Target, a response regulator from Rhizobium: MQSDVYNDIPSQPYAAYPRVLLADPTQLAGGPMLTELNVCGLEVLAVGTVDEALSIVYDQHIDLALLELKFEDGDCLRLIAEIRKYNPRSRIVVHTLLADVRATVAVIKAGADDLLPKPLDAEFVVQFLVNGNRLGNNSLSSIPDVETVSRVHILTVFQWCNRNLLLASRQLCLHRRSLRRIMQRYRDEGVEDSDHLSGKSHRAWSPSQQLESG

Starting design, a 69-residue minibinder: DEERKRLQFYYAEGYRLFFQVVKRSKDPEDWEKAFSLLQEYLSYLRKNPGGDLEKALEELRKKFEEILR

Predicted complex (target, then binder):
């Protein structure tokens, strides 16, 4: 009787999935970035200006942020600070054309967790956003299958809920016992998983003749 | 294609190493030197997409470690 997901869903008291703030005027509706974020099971809040992004930050909890550097109404520096203030455990990634070392340094010093240059494939950027640096030596593989995406989503929500099974089950719209069984299955299957493959094996680069006489 | 996708990892890793220099050093000269080395590395990747990219990344890592010491 208590073997599967079986829920009465009278309401959804929490967001069902981690929320990503996508603040990038070049990544609007119908684009590959939004498509890829949805494939990963994320709730996407997409805006094109700093003011719109700030309104979301003040109104809603944000788990992930993918930000351009410059907008018509400013840059992302204030936005990073406000996200940190209201969501101190969020992951903030800036994805931009790096035209200026000072701007890049300012973004890093403002508290971004990571920075990715443009252009990059949407699937790569989303994997980087969700998994951190777990893309290792195999990061060039194709888009993850649906089962892998679901696993990443469930584990991400569980972590954001501080591994609280009841809270995570509500966020996922699952019965608590169902989530417990899923987590047990992942433990049994995931012991040999991508967490195992963090090493790099090779080396070397052609020297540059840049003169460092200074 | 396969080469372009392979390059994405090394592009991202180069920037992550640069990110670490900026996080760990307060000297703007370190940041400028590291950024210049990053640009040389990125140029190398662009010109040699079939080369030994892991070797190129490791060399960049060593140069950044030297800056931080």
């Amino acid at each position: 009787m208590q073997s599967d997901v079986y829920n009465d869903i009278p309401s959804q008291p929490y967001a069902a999935y981690p929320r990503v703030l996508l603040a990038d005027p070049t990544q609007l509706a119908g684009g590959p970035m939004l498509t890829e974020l949805n494939v990963c099971g994320l709730e996407v809040l997409a805006v094109g200006t700093v003011d719109e992004a700030l309104s979301i930050v003040y109104d809603q909890h944000i788990d992930l942020a993918l930000l351009e550097l410059k907008f018509e109404d400013g840059d992302c520096l204030r936005l990073i600070a406000e996200i940190r203030k209201y969501n101190p455990r969020s992951r903030i990634v800036v994805h931009t054309l790096l035209a200026d070392v000072r701007a890049t340094v300012a973004v890093i010093k403002a508290g971004a967790d990571d920075l990715l240059p443009k252009p990059l494939d949407a699937e790569f950027v989303v994997q980087f956003l969700v998994n951190g640096n777990r893309l290792g030596n195999n990061s060039l593989s194709s888009i993850p299958d649906v089962e892998t995406v679901s696993r990443v989503h469930i584990l991400t929500v569980f972590q954001w809920c501080n591994r609280n099974l009841l809270l995570a089950s509500r966020q996922l719209c699952l019965h608590r016992r169902s989530l417990r069984r899923i987590m047990q299955r992942y433990r049994d299957e995931g012991v040999e998983d991508s967490d195992h493959l963090s090493g790099k094996s090779h080396r070397a680069w052609s020297p540059s003749q840049q003169l460092e006489s200074g | 294609d396969e080469e372009r996708k392979r390059l994405q990892f090394y592009y991202a890793e180069g920037y992550r190493l640069f990110f670490q220099v900026v996080k760990r050093s307060k000297d703007p000269e370190d940041w400028e030197k590291a950024f210049s080395l990053l640009q040389e590395y990125l140029s190398y990747l662009r010109k040699n997409p079939g080369g030994d990219l892991e070797k190129a990344l490791e060399e960049l890592r060593k140069k950044f470690e030297e800056i931080l010491r």

The target site combines a nonpolar helical face (Val101, Val105, Ile108), a strand (Asp114 to Pro117) and a loop leading through Asp121 toward Phe124. The binder's first helix lies across all three, while Trp31 and Phe35 of its second helix meet the helical face. Throughout, residues numbered up to 69 are the binder's and higher numbers are the target's. All structures and outcomes are model predictions, untested by experiment.

## Variant 1: position 11

Predicted binding after replacement of Tyr11 by Arg is better than that of the starting design. In the first helix, Tyr11 only grazes target Pro117. Arginine rests against that proline and hydrogen bonds to the backbone of Lys118 and Pro119 as the binder shifts. Its long, flexible side chain plausibly helps in this setting by bringing donors to the loop's carbonyls. This variant becomes the parent sequence.

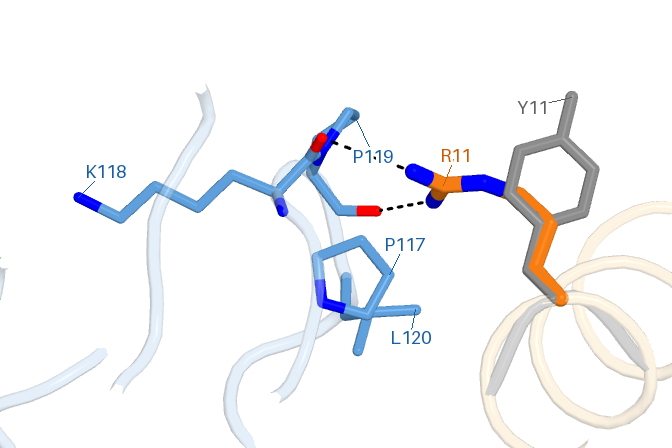
Tyr11 to Arg near target Pro117 to Leu120, with the old side chain in gray overlaid on the new pose, the new one in orange and target residues in blue. In every panel, a dashed line is a polar contact in that particular model; a bond that most other predictions lack is treated as absent in the text.

## Variant 2: positions 8 and 61

Carrying Gln8 to Phe and Arg61 to Ile, the binder is predicted to be severely impaired relative to the parent sequence. Gln8 fits against target Leu120, Asp121 and Phe124, hydrogen bonding to both the backbone and side chain of Asp121. Phenylalanine cannot form these bonds, a likely cause since Arg61, in the third helix, has no stable contact. However, the variant cannot be placed reliably, and neither replacement is isolated. Both are dropped.

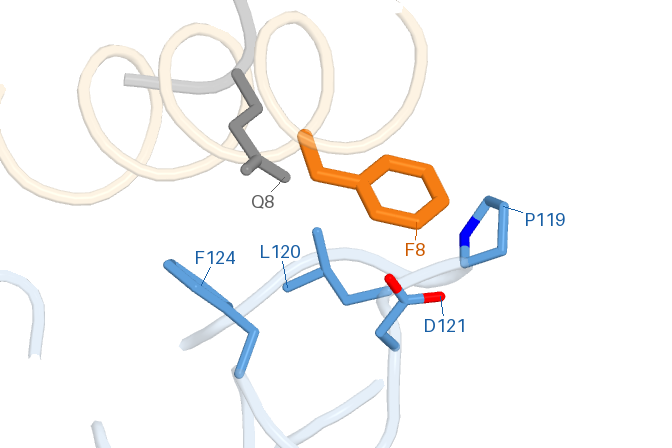
Gln8 to Phe beside target Pro119, Leu120, Asp121 and Phe124.

## Variant 3: positions 16 and 61

With Arg16 to Tyr and Arg61 to Val, the binder is expected to underperform the parent sequence. Arg16 brushes target Asp114 and Leu135, whereas tyrosine lies against Arg134 and Gly136. Position 61 still makes no lasting contact. The binder moves, bringing Tyr15 to target Leu98 and Glu40 to Trp205 and Ser208. These added contacts do not explain the decline, and the parent is retained.

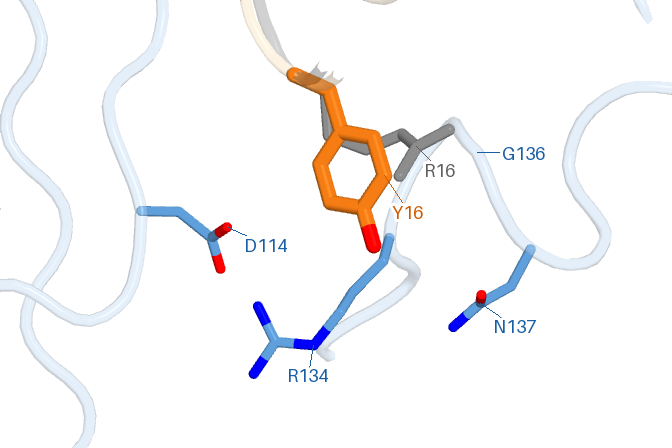
Arg16 to Tyr, overlaid near target Asp114, Arg134 and Gly136.

## Variant 4: positions 9 and 11

Computed binding after Phe9 to Tyr and Arg11 to Tyr is worse than that of the parent sequence. In a shifted pose, the ring at position 9 trades target Phe124 for Leu135. Tyr11 only skims Leu120, lacking arginine's backbone hydrogen bonds and its contact with Pro117. Either change could contribute, and neither is kept.

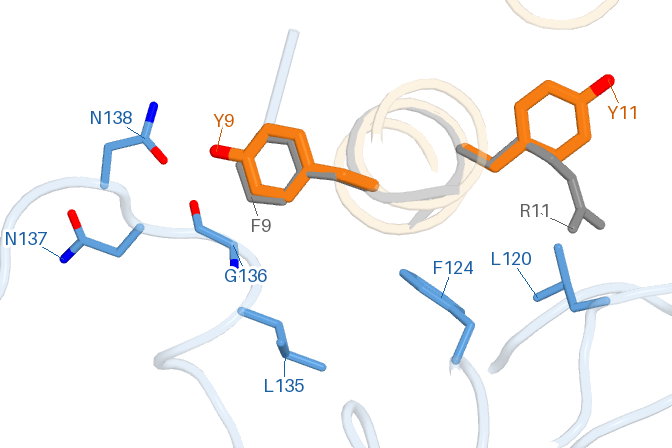
Phe9 to Tyr and Arg11 to Tyr, overlaid near target Leu120, Phe124 and Leu135.

## Variant 5: positions 35 and 57

Carrying Phe35 to Leu and Leu57 to Ala, the binder is essentially unchanged in predicted binding. Leu35 keeps the contact with target Val101 but gives up Asp100, and Ala57 in the third helix lightly touches Ile143. The binder resettles, with Phe9 reaching target Pro144, Val146 and Val149. Leucine may be large and nonpolar enough to substitute, or the new contacts may offset a loss. The parent sequence stands.

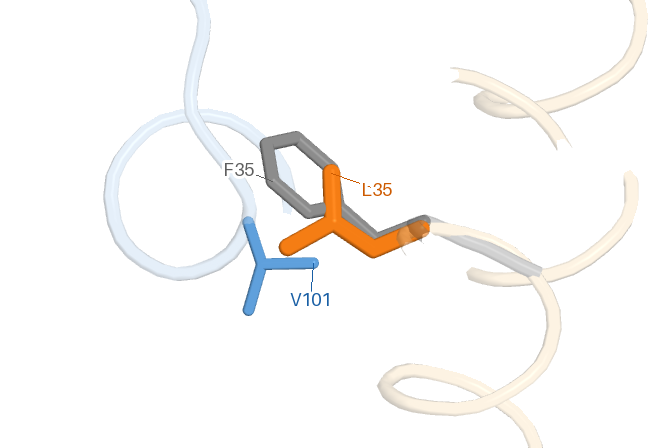
Phe35 to Leu, overlaid beside target Val101.

## Variant 6: positions 15 and 35

Modelled with Tyr15 to Glu and Phe35 to Tyr, the binder underperforms the parent sequence. Tyr15, midway along the first helix, covers target Leu115 and Pro117, while glutamate retains only Pro117. Arg11 also loses its contact with Pro117 and its hydrogen bond to Lys118. Tyr35 meets Asp100 and Val101 as phenylalanine does. A carboxylate against a nonpolar patch is a plausible penalty, although the added hydroxyl at position 35 cannot be excluded. Both replacements are discarded.

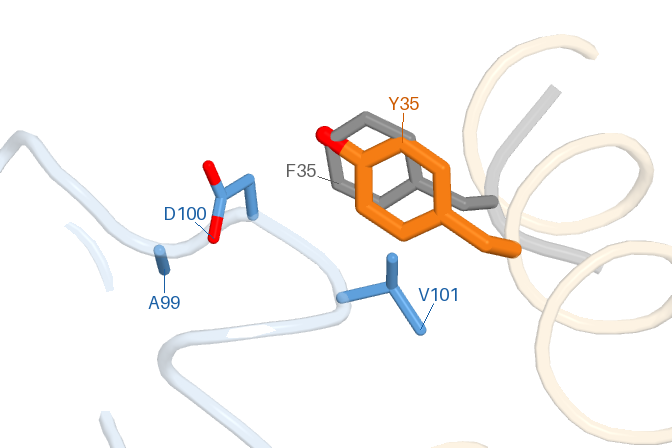
Phe35 to Tyr beside target Ala99, Asp100 and Val101.

## Variant 7: positions 1 and 15

Predicted binding after Asp1 to Ser and Tyr15 to Leu is better than that of the parent sequence. Leucine keeps target Leu115 and Pro117 and adds Leu98 and Leu116. As the binder adjusts, Phe18 reaches target Ile108, Phe35 reaches Leu98 and Gln39 hydrogen bonds to the Leu98 backbone, though Arg11 loses its bond to Pro119. A smaller aliphatic side chain may let both helices seat more closely. Neither Asp1 nor Ser1 steadily engages the target, but the lost charge could also matter. Both replacements carry forward.

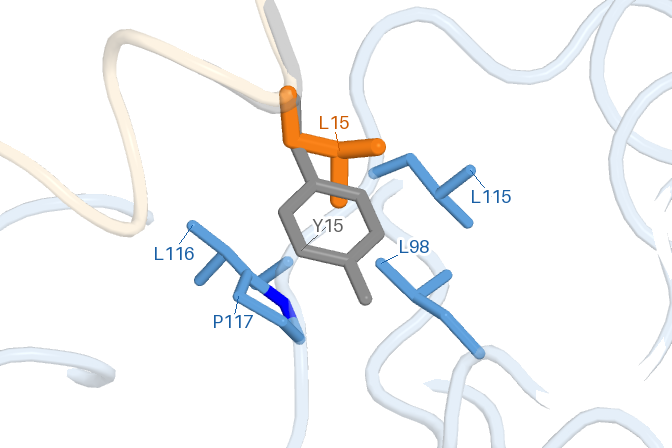
Tyr15 to Leu, overlaid near target Leu98, Leu115, Leu116 and Pro117.

## Variant 8: positions 22 and 61

Carrying Val22 to Ala and Arg61 to Lys, the binder is expected to bind about as well as the parent sequence. Alanine still touches target Val105 and Ile108. It loses packing against Lys109 but keeps the hydrogen bond to it, which comes from the binder's backbone. In the altered pose, Lys61 grazes target Leu140, Arg16 hydrogen bonds to Asn133 and Phe19 meets Leu115. These gains may balance the smaller side chain. Neither replacement is adopted.

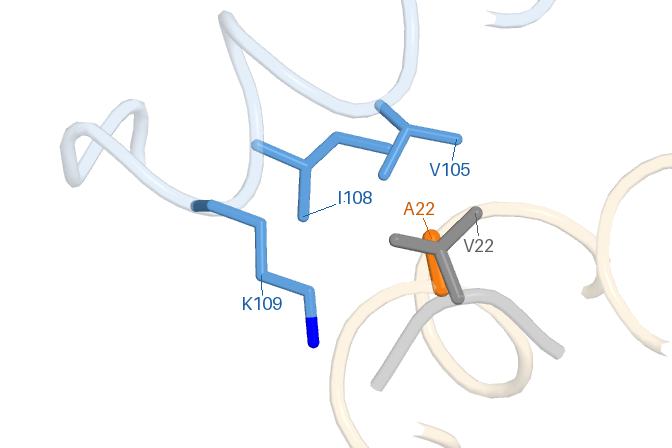
Val22 to Ala beside target Val105, Ile108 and Lys109.

## Variant 9: positions 5 and 15

With Lys5 to Asn and Leu15 to Val, the binder is predicted to outperform the parent sequence. Valine gives up target Leu116 but holds Leu98, Leu115 and Pro117. The binder shifts, so that Arg11 regains its bond to the Pro119 backbone, Phe19 meets Leu115 and Phe35 adds Ala99. The shorter side chain may give its neighbors room to approach. Position 5 has no persistent contact before or after, though its effect is not separated. This variant becomes the parent.

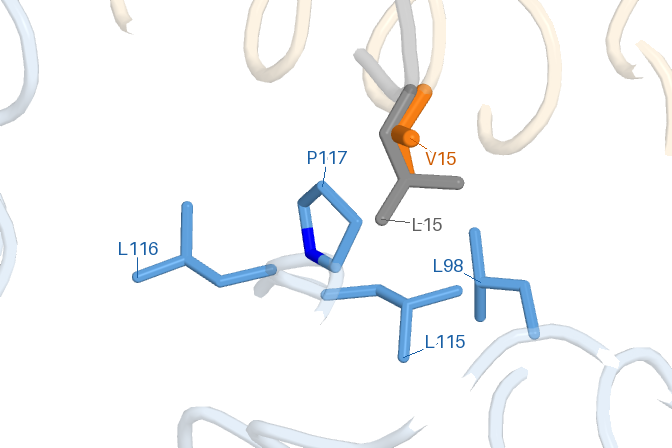
Leu15 to Val beside target Leu98, Leu115, Leu116 and Pro117.

## Variant 10: positions 8 and 35

Computed binding after Gln8 to Trp and Phe35 to Val is far worse than that of the parent sequence. Tryptophan lies along target Pro119 to Asp121 without glutamine's hydrogen bonds. Phe35 spans Leu98 to Val101 and Thr104, whereas valine reaches only Val101. The displaced binder gains contacts through Ala12, Arg16 and Phe18 but loses others, including the salt bridge from Arg4 to target Asp121. Lost polar anchoring and reduced nonpolar coverage may both contribute, and the parent is kept.

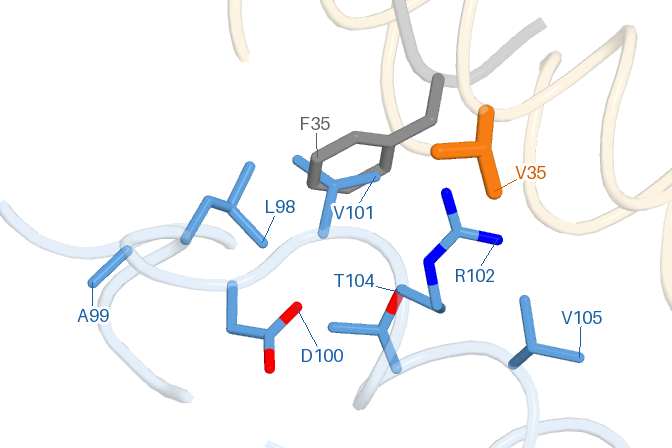
Phe35 to Val near target Leu98 to Arg102, Thr104 and Val105.

## Variant 11: position 15

Carrying Val15 to Ala, the binder is about unchanged in modelled binding. Alanine still touches target Leu115 and Pro117 in a shifted pose but no longer reaches Leu98, and Phe19 loses Leu115. A methyl group thus appears sufficient against this strand. Val15 stays in the parent sequence.

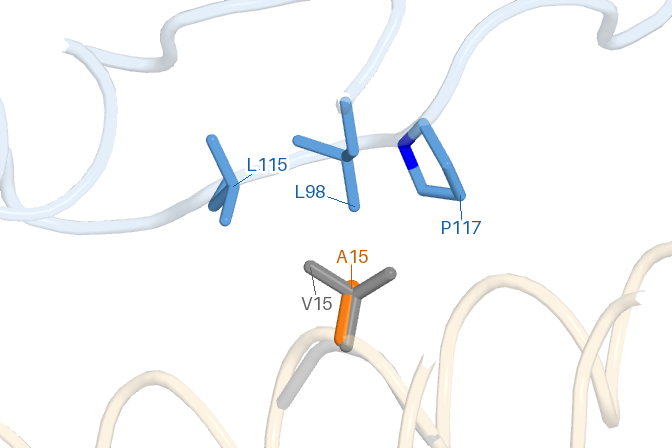
Val15 to Ala, overlaid near target Leu98, Leu115 and Pro117.

## Variant 12: position 11

With Arg11 to Gly, the binder is predicted to perform like the parent sequence. The pose changes, the hydrogen bonds to target Lys118 and Pro119 disappear, and glycine only brushes Pro117. The contacts do not explain this tolerance, though the bonds may matter less once position 15 is smaller. Arg11 is retained.

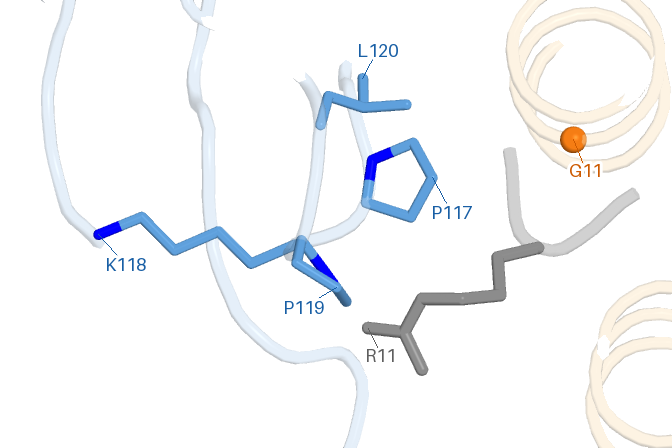
Arg11 to Gly beside target Pro117 to Leu120.

## Variant 13: positions 5 and 11

Expected binding after Asn5 to Lys and Arg11 to Tyr is on par with that of the parent sequence. Both restore starting residues. Lys5 makes a glancing contact with target Phe124, Tyr11 rests on Pro117 in place of arginine's backbone bonds, and a shift brings Phe9 to Asn133. This again suggests that arginine's advantage depends on the surrounding sequence. The parent stands.

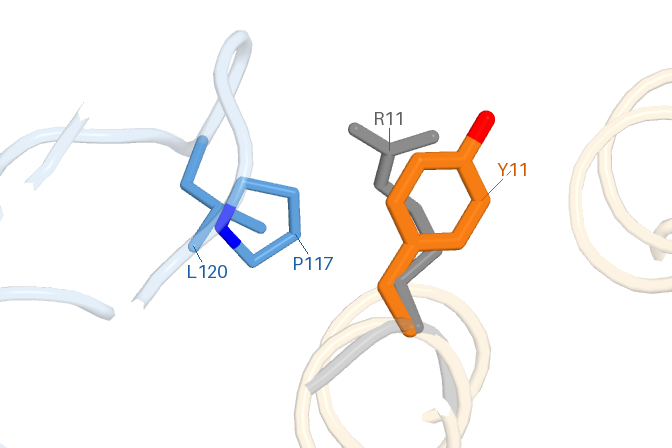
Arg11 to Tyr, overlaid near target Pro117 and Leu120.

## Variant 14: positions 4 and 9

Carrying Arg4 to Trp and Phe9 to Ile, the binder roughly matches the parent sequence in computed binding. Tryptophan exchanges the salt bridge to target Asp121 for a hydrogen bond and packing with the same residue, which may compensate. As the binder moves, Ile9 settles on Phe124, which Phe9 only grazes, and Arg11 contacts Pro117. Neither replacement is kept.

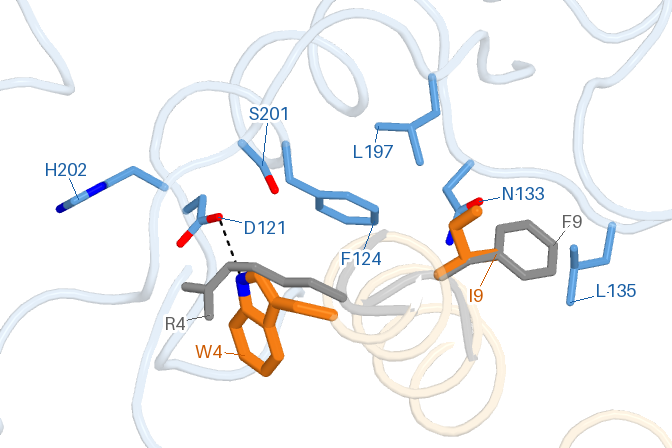
Arg4 to Trp and Phe9 to Ile, overlaid near target Asp121, Phe124, Asn133 and Leu135.

## Variant 15: positions 2 and 13

Modelled with Glu2 to Ala and Glu13 to Ile, the binder performs like the parent sequence. Neither first-helix glutamate has a stable target contact, nor does Ile13, and Ala2 only skims Leu172 and Cys173. The new pose brings Phe9 to target His153 and Arg16 to Phe128, but also puts Arg16 near the like-charged Arg91, possibly cancelling any gain. The parent is retained.

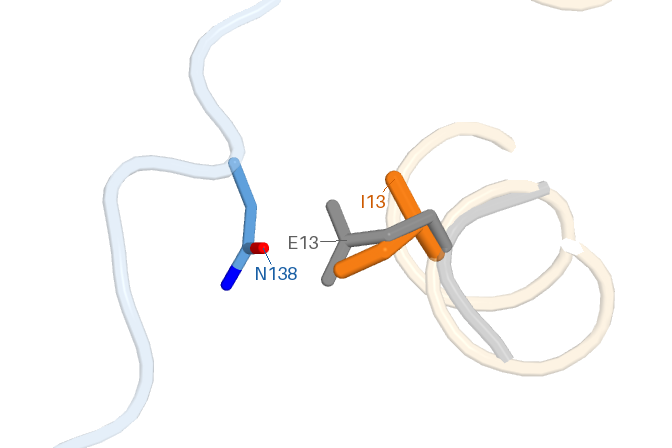
Glu13 to Ile, overlaid near target Asn138.

## The resulting design

The best design overall is variant 9: SEERNRLQFYRAEGVRLFFQVVKRSKDPEDWEKAFSLLQEYLSYLRKNPGGDLEKALEELRKKFEEILR

It carries Asp1 to Ser, Lys5 to Asn, Tyr11 to Arg and Tyr15 to Val. Its predicted binding is far better than that of the starting design, and its interface is modelled with confidence.

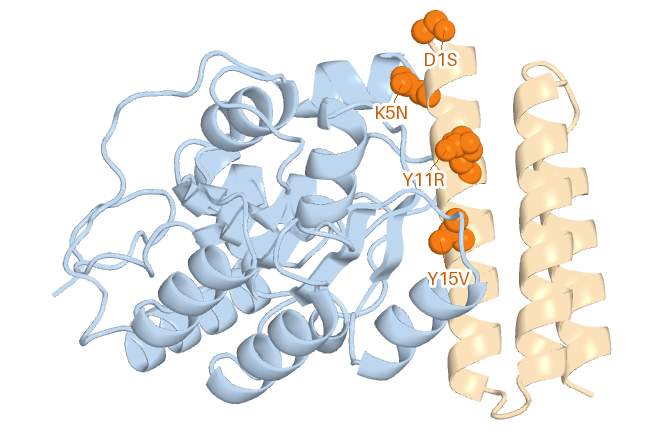
The final complex, with the target in pale blue, the binder in pale orange and side chains that differ from the start as orange spheres.

The predictions favor a polar anchor beside a broad nonpolar surface. Binder Gln8 hydrogen bonds to target Asp121, supported by a donor at position 4. Phe18, Phe19, Val22 and Trp31 cover the target helix, while a large nonpolar residue at position 35 meets Val101 and the adjoining loop, where Gln39 bonds to the backbone. Position 15 is best small and nonpolar, valine or alanine, against target Leu115 and Pro117. Arg11 helps in the starting sequence but appears dispensable in the final one.

The predictions disfavor aromatic residues at position 8 most strongly, and also argue against a bulky ring or negative charge at 15, tyrosine at 16 and valine at 35, although each of these cautions rests on paired replacements.